# Nanobody replacements against a DUF4296 domain-containing protein

The target is a DUF4296 domain-containing protein from unclassified Pelagibacteraceae.

Target sequence: MRKIFLLILVFFYNNLFAYNEDEIICVATYELAIDFFIQMKDEKTSQDIFLRKQELLNKYEEGHFPSEDIEFMRTEIHYAWSNNFDFLPPILENCIKNVK

Starting nanobody, numbered sequentially: EVQLVESGGGLVEAGGSLRLSCVASGLTFSDYAMAWFRQVPGQEREFVSHIYRDGVLKYYADSVKGRFTISRDNAKNAMYLQMNELKPDDTAVYYCAARRWTRRHSRDPESYQFWGQGTQVTVSS

Modelled complex:
């Protein structure tokens, strides 16, 4: 009974906070790109991407920020790209153009 | 009623190529991430590839990277798997699967809501 009630609460919680999957993927992509450009010593590009990330996150109140979903998605994307960010530029371009 | 129907399987010599298709009905295809899994009798389903709803974010199992290419055409409600440089170890039943986003790994078959009935791929040596 308590486990079923907890599962129902988790289900309702996720449905009450309308997460846009595209936004979560793009925030995670921006975080990976920021890390890449910091490593490359390109502070100007990393700061530009940071500002784009913050623009997407401005939709969320502090405390309702989907940080766990973003962290999970970043792990998924990073795991799939084994040696470098070969597929990062097309995803980053799509995020910049199509996800606001 | 949601249906996923695979096609394009068959017998092919090692080193050859096949193209699998998965056509979906009964769902808004562009809302779903899609994946290919494969299964050899007596073994668990193995993740092959995943494609996000935008057609850009793609994942591959290490065993197929560089040989297989996943794609989708949302206008045709279809997903594809181009399989090149086929090896006998690629012999399996290939399943397409669909899911909405969830906080579970794309490689986890239990995260997928809908499944096709499979198409056999057999690679002879």
């Amino acid at each position: 009974m308590r486990k079923i009630f907890l599962l129902i609460l988790v289900f309702f919680y996720n449905n009450l906070f309308a997460y846009n999957e595209d936004e979560i993927i793009c925030v995670a992509t921006y975080e990976l790109a920021i890390d890449f450009f910091i490593q490359m010593k390109d502070e100007k590009t990393s700061q530009d991407i940071f500002l784009r990330k913050q623009e997407l996150l401005n939709k969320y109140e502090e405390g309702h920020f989907p940080s766990e979903d973003i962290e999970f998605m970043r792990t998924e994307i990073h795991y799939a790209w084994s040696n470098n960010f070969d597929f990062l530029p097309p995803i980053l371009e799509n995020c910049i153009k199509n996800v606001k | 009623e949601v249906q996923l129907v695979e096609s394009g399987g068959g017998l092919v010599e090692a080193g050859g190529s096949l193209r699998l298709s998965c056509v979906a009905s009964g769902l808004t295809f562009s809302d779903y991430a899609m994946a290919w899994f494969r299964q050899v009798p007596g073994q668990e389903r193995e993740f092959v590839s995943h494609i996000y709803r935008d057609g850009v974010l793609k994942y591959y199992a290490d065993s197929v990277k560089g040989r297989f290419t996943i794609s989708r055409d949302n206008a045709k409600n279809a997903m594809y798997l181009q399989m090149n440089e086929l090896k006998p170890d690629d012999t399996a039943v290939y399943y397409c699967a669909a899911r909405r986003w969830t906080r579970r790994h794309s490689r986890d078959p239990e995260s997928y809501q809908f499944w096709g009935q499979g198409t056999q791929v057999t690679v002879s040596s």

All complexes here are computer models, and the outcomes drawn from them are predictions rather than measurements.

## Round 1: R103->H

In the binder's CDR3, R103 forms salt bridges with target E68 and D69 and rests against F72. Histidine here scores below the starting design, which remains the baseline. The variant cannot be placed reliably, probably because a shorter, mostly uncharged side chain is a poor partner for that acidic pair.

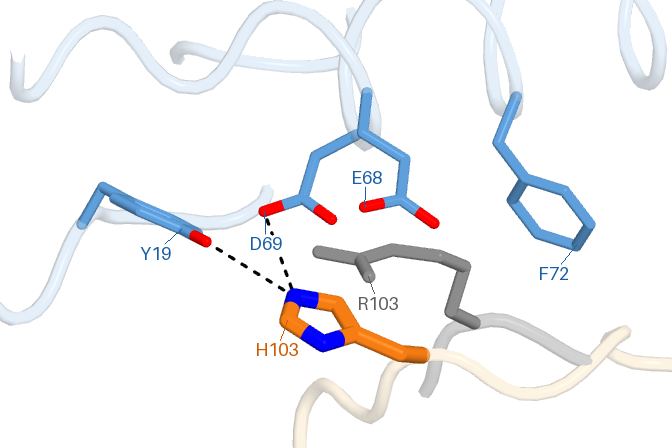
R103->H near target Y19, E68, D69 and F72, with the old side chain gray, the new one orange and target residues blue. These views use one predicted model apiece and draw its polar contacts as dashes; a bond that most other predictions lack is treated as absent in the text.

## Round 2: T102->R

CDR3 residue T102 only grazes target F72. Replacing it with arginine is predicted to be neutral, so threonine stays. Arginine grazes F72 too, while binder Y59 trades packing against target E76 for a hydrogen bond. Extra positive charge seems to offer little without an acidic partner.

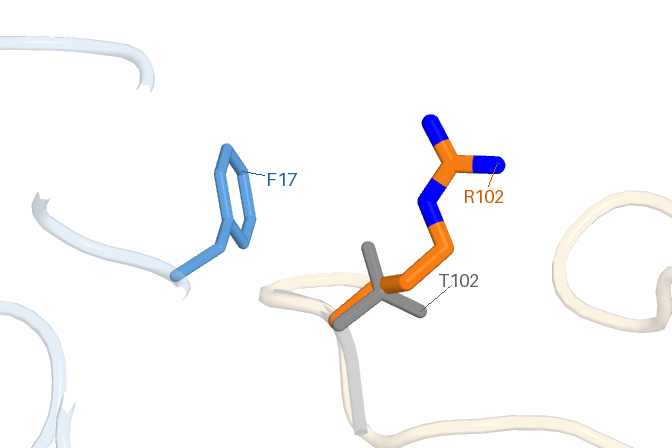
T102->R beside target F17.

## Round 3: Y52->H, L57->Q and R100->K

In CDR2, Y52 lies against target E21 and I25 and hydrogen-bonds to D22, while L57 sits among target I25, I77 and I91. CDR3's R100 brushes target E21. Replacing all three is disfavored by the calculation, and the baseline stands. No dependable binding mode emerges. Polar glutamine may suit the isoleucine patch poorly, but its effect is not isolated.

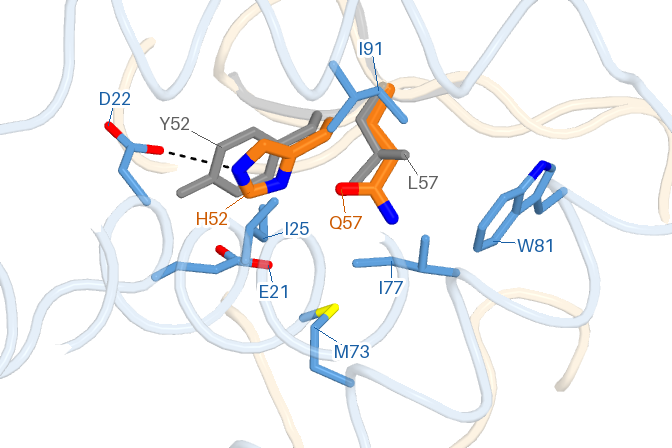
Y52->H and L57->Q among target E21, D22, I25, I77 and I91.

## Round 4: R104->L, S106->R and R107->Y

Within CDR3, R104 skims target F72, S106 hydrogen-bonds to target E76 through both backbone and side chain, and R107 forms a salt bridge with E76 while leaning on target Y79. The modelled interaction gets weaker with these replacements, so they are dropped. The variant's placement is uncertain, and disruption around E76 is one plausible cause.

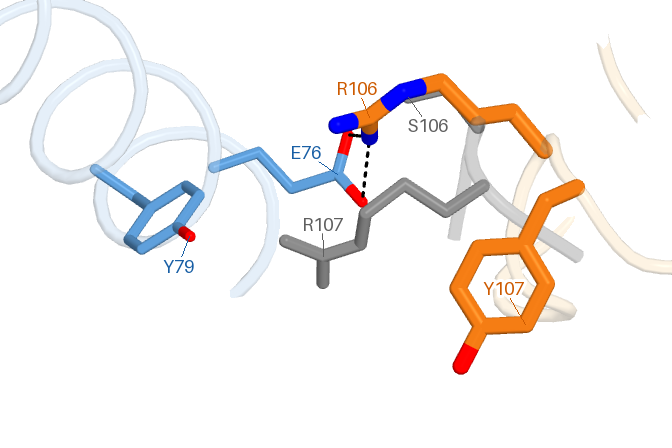
S106->R and R107->Y beside target E76 and Y79.

## Round 5: R107->F

Now binder R107, the partner of target E76 and Y79, changes alone. Phenylalanine scores about level with the baseline and is not adopted. It keeps the Y79 contact without the salt bridge, and binder L57 loses touch with target I77. The charge at 107 therefore looks dispensable, at least when a ring can pack there.

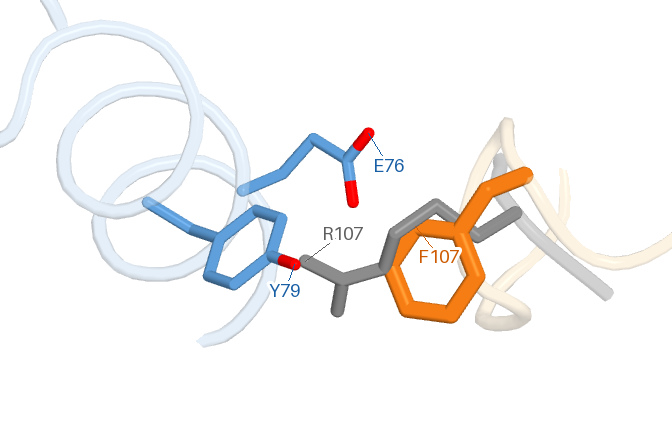
R107->F with target E76 and Y79.

## Round 6: Y52->A

Alanine removes the CDR2 ring that meets target E21 and I25, along with the hydrogen bond to D22. This is predicted to be deleterious, and tyrosine stays. The model finds no convincing arrangement, suggesting that this surface needs a large side chain to cover it.

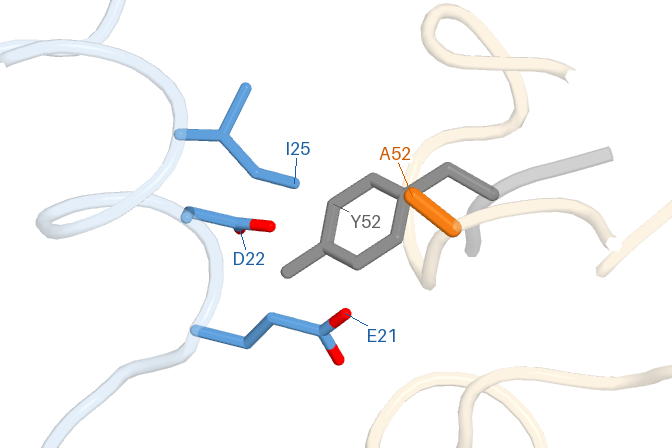
Y52->A facing target E21, D22 and I25.

## Round 7: H105->F

H105 in CDR3 touches target F72 and hydrogen-bonds to E76. With phenylalanine, the modelled interaction is essentially unchanged, and the baseline holds. The new ring lies against target F72, T75 and E76, while binder L57 loses its contact with target I77. Broader packing may offset the missing hydrogen bond.

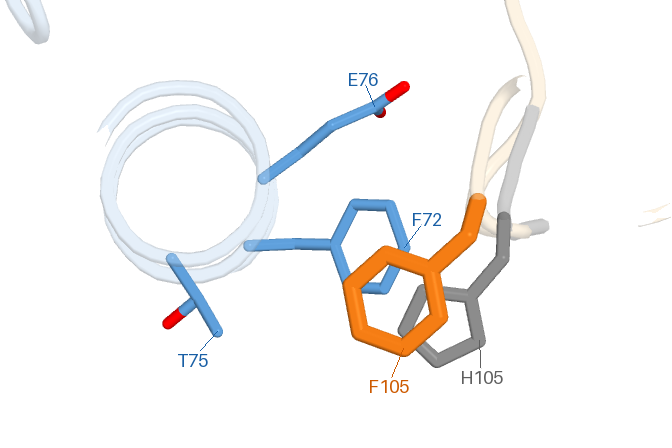
H105->F alongside target F72, T75 and E76.

## Round 8: S106->M

Binder S106 holds target E76 through backbone and side-chain hydrogen bonds. Methionine is inferior by the score and is discarded. Its complex is too uncertain to read contacts from, but a small hydroxyl-bearing residue probably fits E76 better than a long one. That would also agree with round 4, which put arginine here.

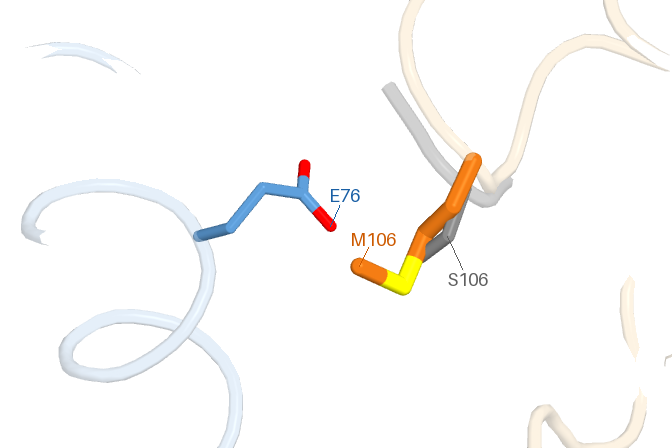
S106->M near target E76, with the variant laid onto the earlier design's pose.

## Round 9: D54->N

CDR2's D54, which hydrogen-bonds to target N94, becomes its uncharged counterpart. The replacement is predicted to be beneficial and enters the baseline.

N54 makes only glancing contact with target I25 and N94. Elsewhere, binder R53 settles against target E21, and binder S106 loses its backbone hydrogen bond to target E76. These contacts do not explain the gain, though shedding a negative charge may help against such an acidic site.

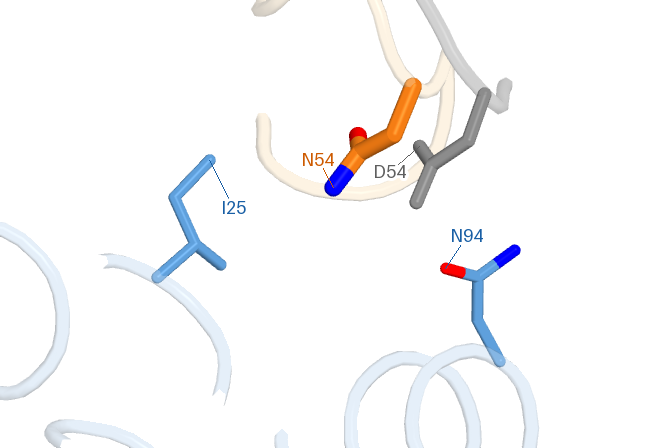
D54->N near target I25 and N94.

## Round 10: R53->V

In the new baseline, R53 of CDR2 rests on target E21. Valine scores about the same and is not taken up in this round. It keeps that contact and adds a backbone hydrogen bond to E21, so arginine's length and charge appear unnecessary.

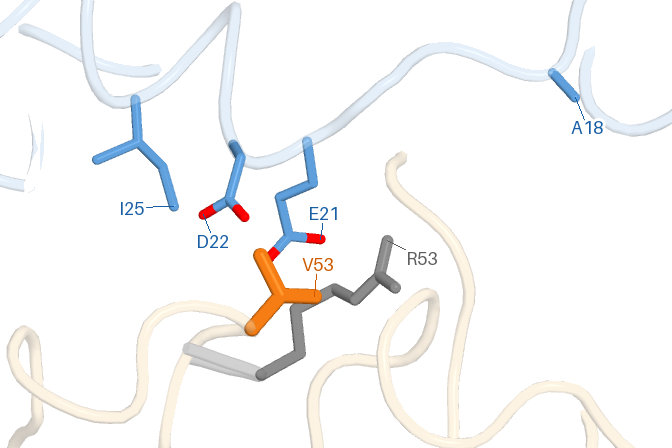
R53->V with target A18, E21, D22 and I25.

## Round 11: R53->Y

The same binder arginine, still against target E21, becomes tyrosine. This variant scores far below the baseline and is dropped. It has no well-defined pose. Since flexible arginine and compact valine both fit, a bulky, rigid ring may be hard to accommodate.

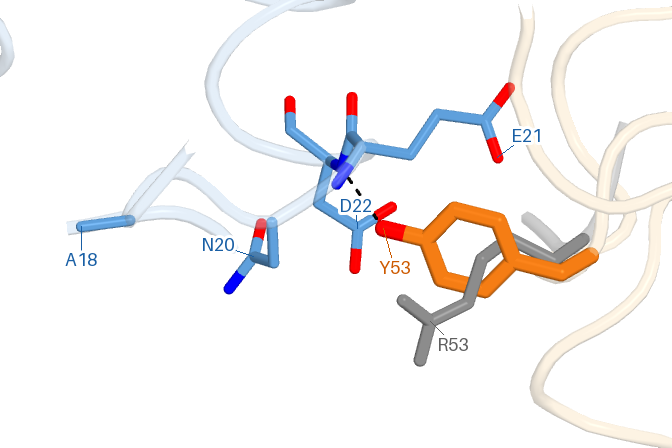
R53->Y with target A18, N20, E21 and D22.

## Round 12: N54->Y, V56->P and Y59->N

Along CDR2, N54 brushes target I25 and N94, and V56 covers target P90, I91 and N94. Binder Y59 lies along target E76, Y79 and A80, hydrogen-bonding to the E76 backbone. The combination is strongly disfavored by the calculation, leaving the baseline intact. No trustworthy complex results. Proline could distort the loop, or tyrosine could crowd position 54, but the effects cannot be separated.

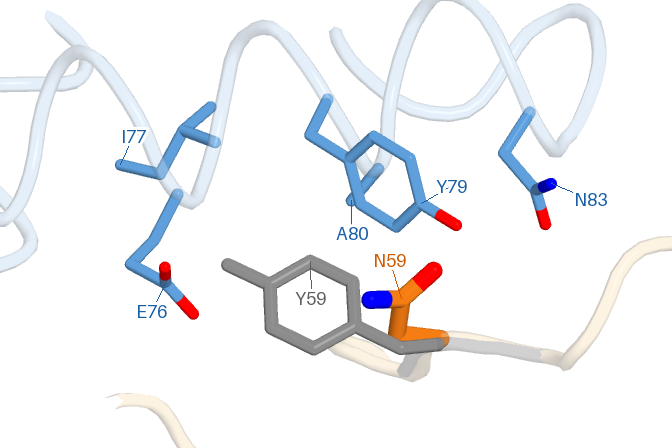
Y59->N overlaid on the earlier design's pose, near target E76, I77, Y79, A80 and N83.

## Round 13: W101->L, T102->I and R104->F

CDR3's W101 spans target E21, D69, F72 and M73, whereas its neighbors T102 and R104 hardly reach F72. Replacing all three makes the modelled interaction much weaker, and none is kept. The binder's position becomes uncertain. Losing the broad indole ring is a reasonable suspect, though the other replacements may contribute.

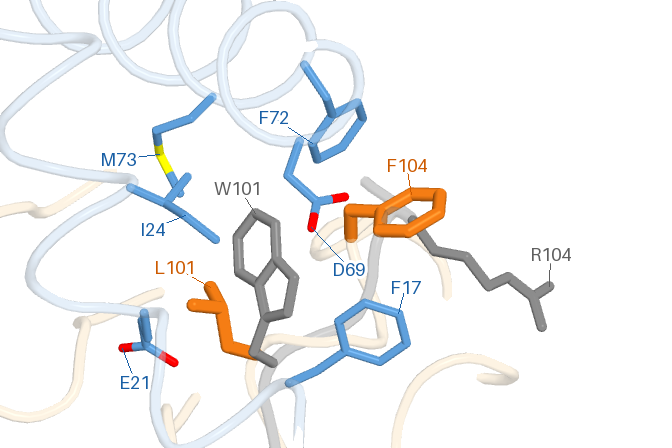
W101->L and R104->F superimposed on the earlier design's pose, near target E21, D69, F72 and M73.

## Round 14: Y52->W, R53->V and H105->P

At this stage, binder Y52 contacts target E21, I25 and M73, and binder R53 contacts E21. In CDR3, H105 meets target F72 and hydrogen-bonds to E76. Together the replacements score far above the baseline, and all three carry forward.

W52 keeps tyrosine's partners and also reaches target E76 and A80. V53 sits against target E21 and D22, with a backbone hydrogen bond to E21, while P105 retains only the F72 contact. Binder R103 gains packing against target D69, and binder S106 recovers its backbone bond to E76.

The larger ring may fill the space between target helices, and proline may steady CDR3. Valine alone is neutral in round 10, which hints at the other replacements or at cooperation, but none can take sole credit.

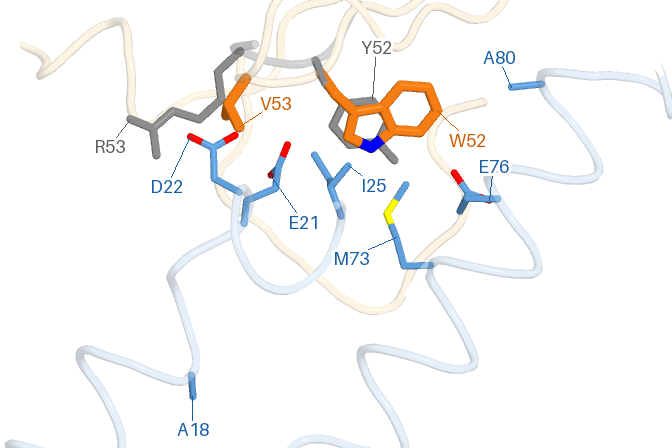
Y52->W and R53->V among target E21, D22, I25, M73, E76 and A80.

## Round 15: Y59->A

CDR2's Y59 now rests against target Y79 and A80. Trimming it to alanine is favored by the calculation, giving a new baseline. A59 touches the same residues, so the contacts offer no clear explanation. Perhaps a methyl group lets the binder sit more comfortably against this helix.

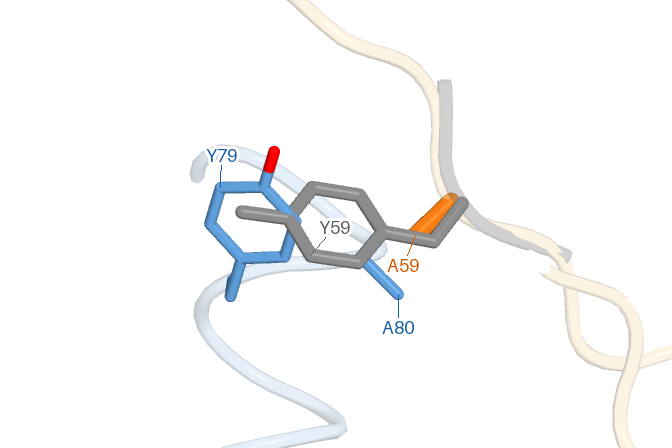
Y59->A opposite target Y79 and A80.

## Round 16: W101->F

Binder W101 covers target E21, I24, D69, F72 and M73 and hydrogen-bonds to D69. Phenylalanine is predicted to be neutral, so tryptophan remains. The smaller ring keeps only the packing with E21, D69 and M73. Elsewhere in the binder, W52 gains contact with target M73, V53 loses its backbone bond to E21, and P105 parts from F72. An aromatic ring over the core of this patch may be sufficient.

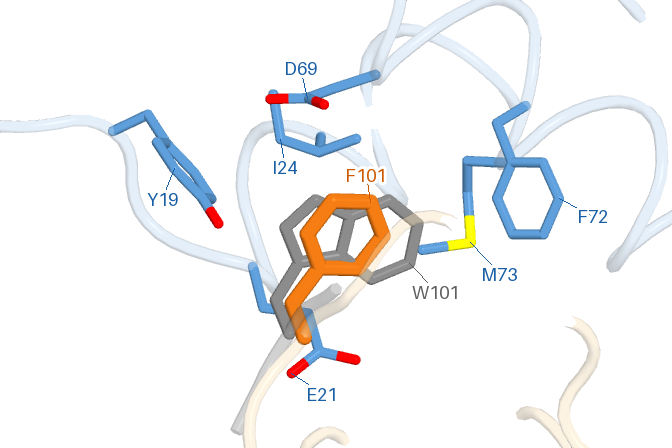
W101->F amid target E21, I24, D69, F72 and M73.

## Round 17: Q113->R

Q113, near the end of CDR3, has no persistent contact with the target. Arginine leaves the score about where it was and is not retained. It finds no steady partner either, so its charge is probably too distant to matter. Binder L57 loses contact with target I77, at no evident cost.

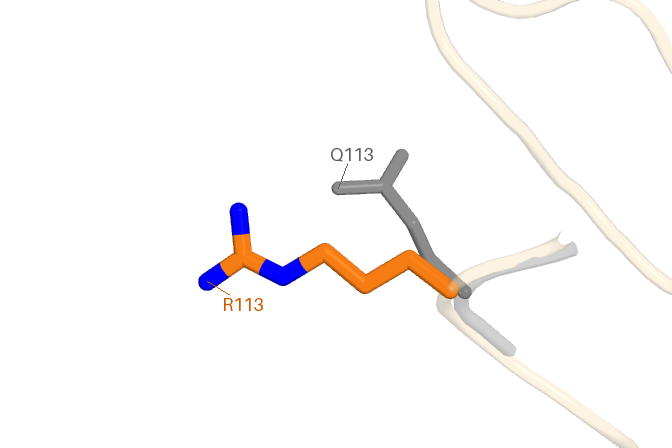
Q113->R, with no target residue close enough to draw.

## The final design and what the target wants

The best design is the baseline from round 15, carrying Y52->W, R53->V, D54->N, Y59->A and H105->P. It is far superior to the start by the score, and its interface is predicted with moderate confidence.

Final sequence: EVQLVESGGGLVEAGGSLRLSCVASGLTFSDYAMAWFRQVPGQEREFVSHIWVNGVLKAYADSVKGRFTISRDNAKNAMYLQMNELKPDDTAVYYCAARRWTRRPSRDPESYQFWGQGTQVTVSS

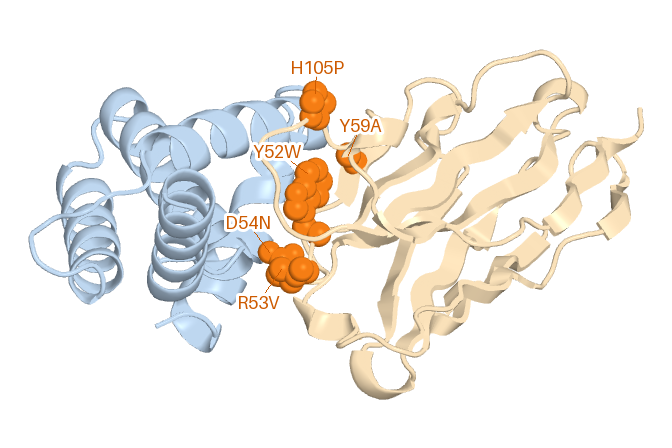
The final complex, with the target pale blue, the binder pale orange and side chains that differ from the start as orange spheres.

The predictions favor a binder that covers the hydrophobic patches of this largely helical site while pairing with its acidic residues. In CDR2, the preferred combination has a large aromatic at 52 against target I25, E76 and A80, compact valine at 53, uncharged asparagine at 54 and small alanine at 59. Binder V56 and L57 supply aliphatic contacts around target I91, although neither is tested alone. Framework residues also join in, with F47 and Y60 meeting target Y79 and K65 hydrogen-bonding to target S82.

In CDR3, the calculations favor an aromatic at 101 over target M73, arginine at 103 for target E68 and D69, and serine at 106 for target E76. Binder positions 105 and 107 appear more tolerant, with the accepted side chains packing against target F72 and Y79, respectively.

The predictions argue against alanine at binder position 52, tyrosine at 53, histidine at 103 and long side chains at 106. Adding arginine where it finds no acidic partner, as at 102 or 113, brings no predicted gain.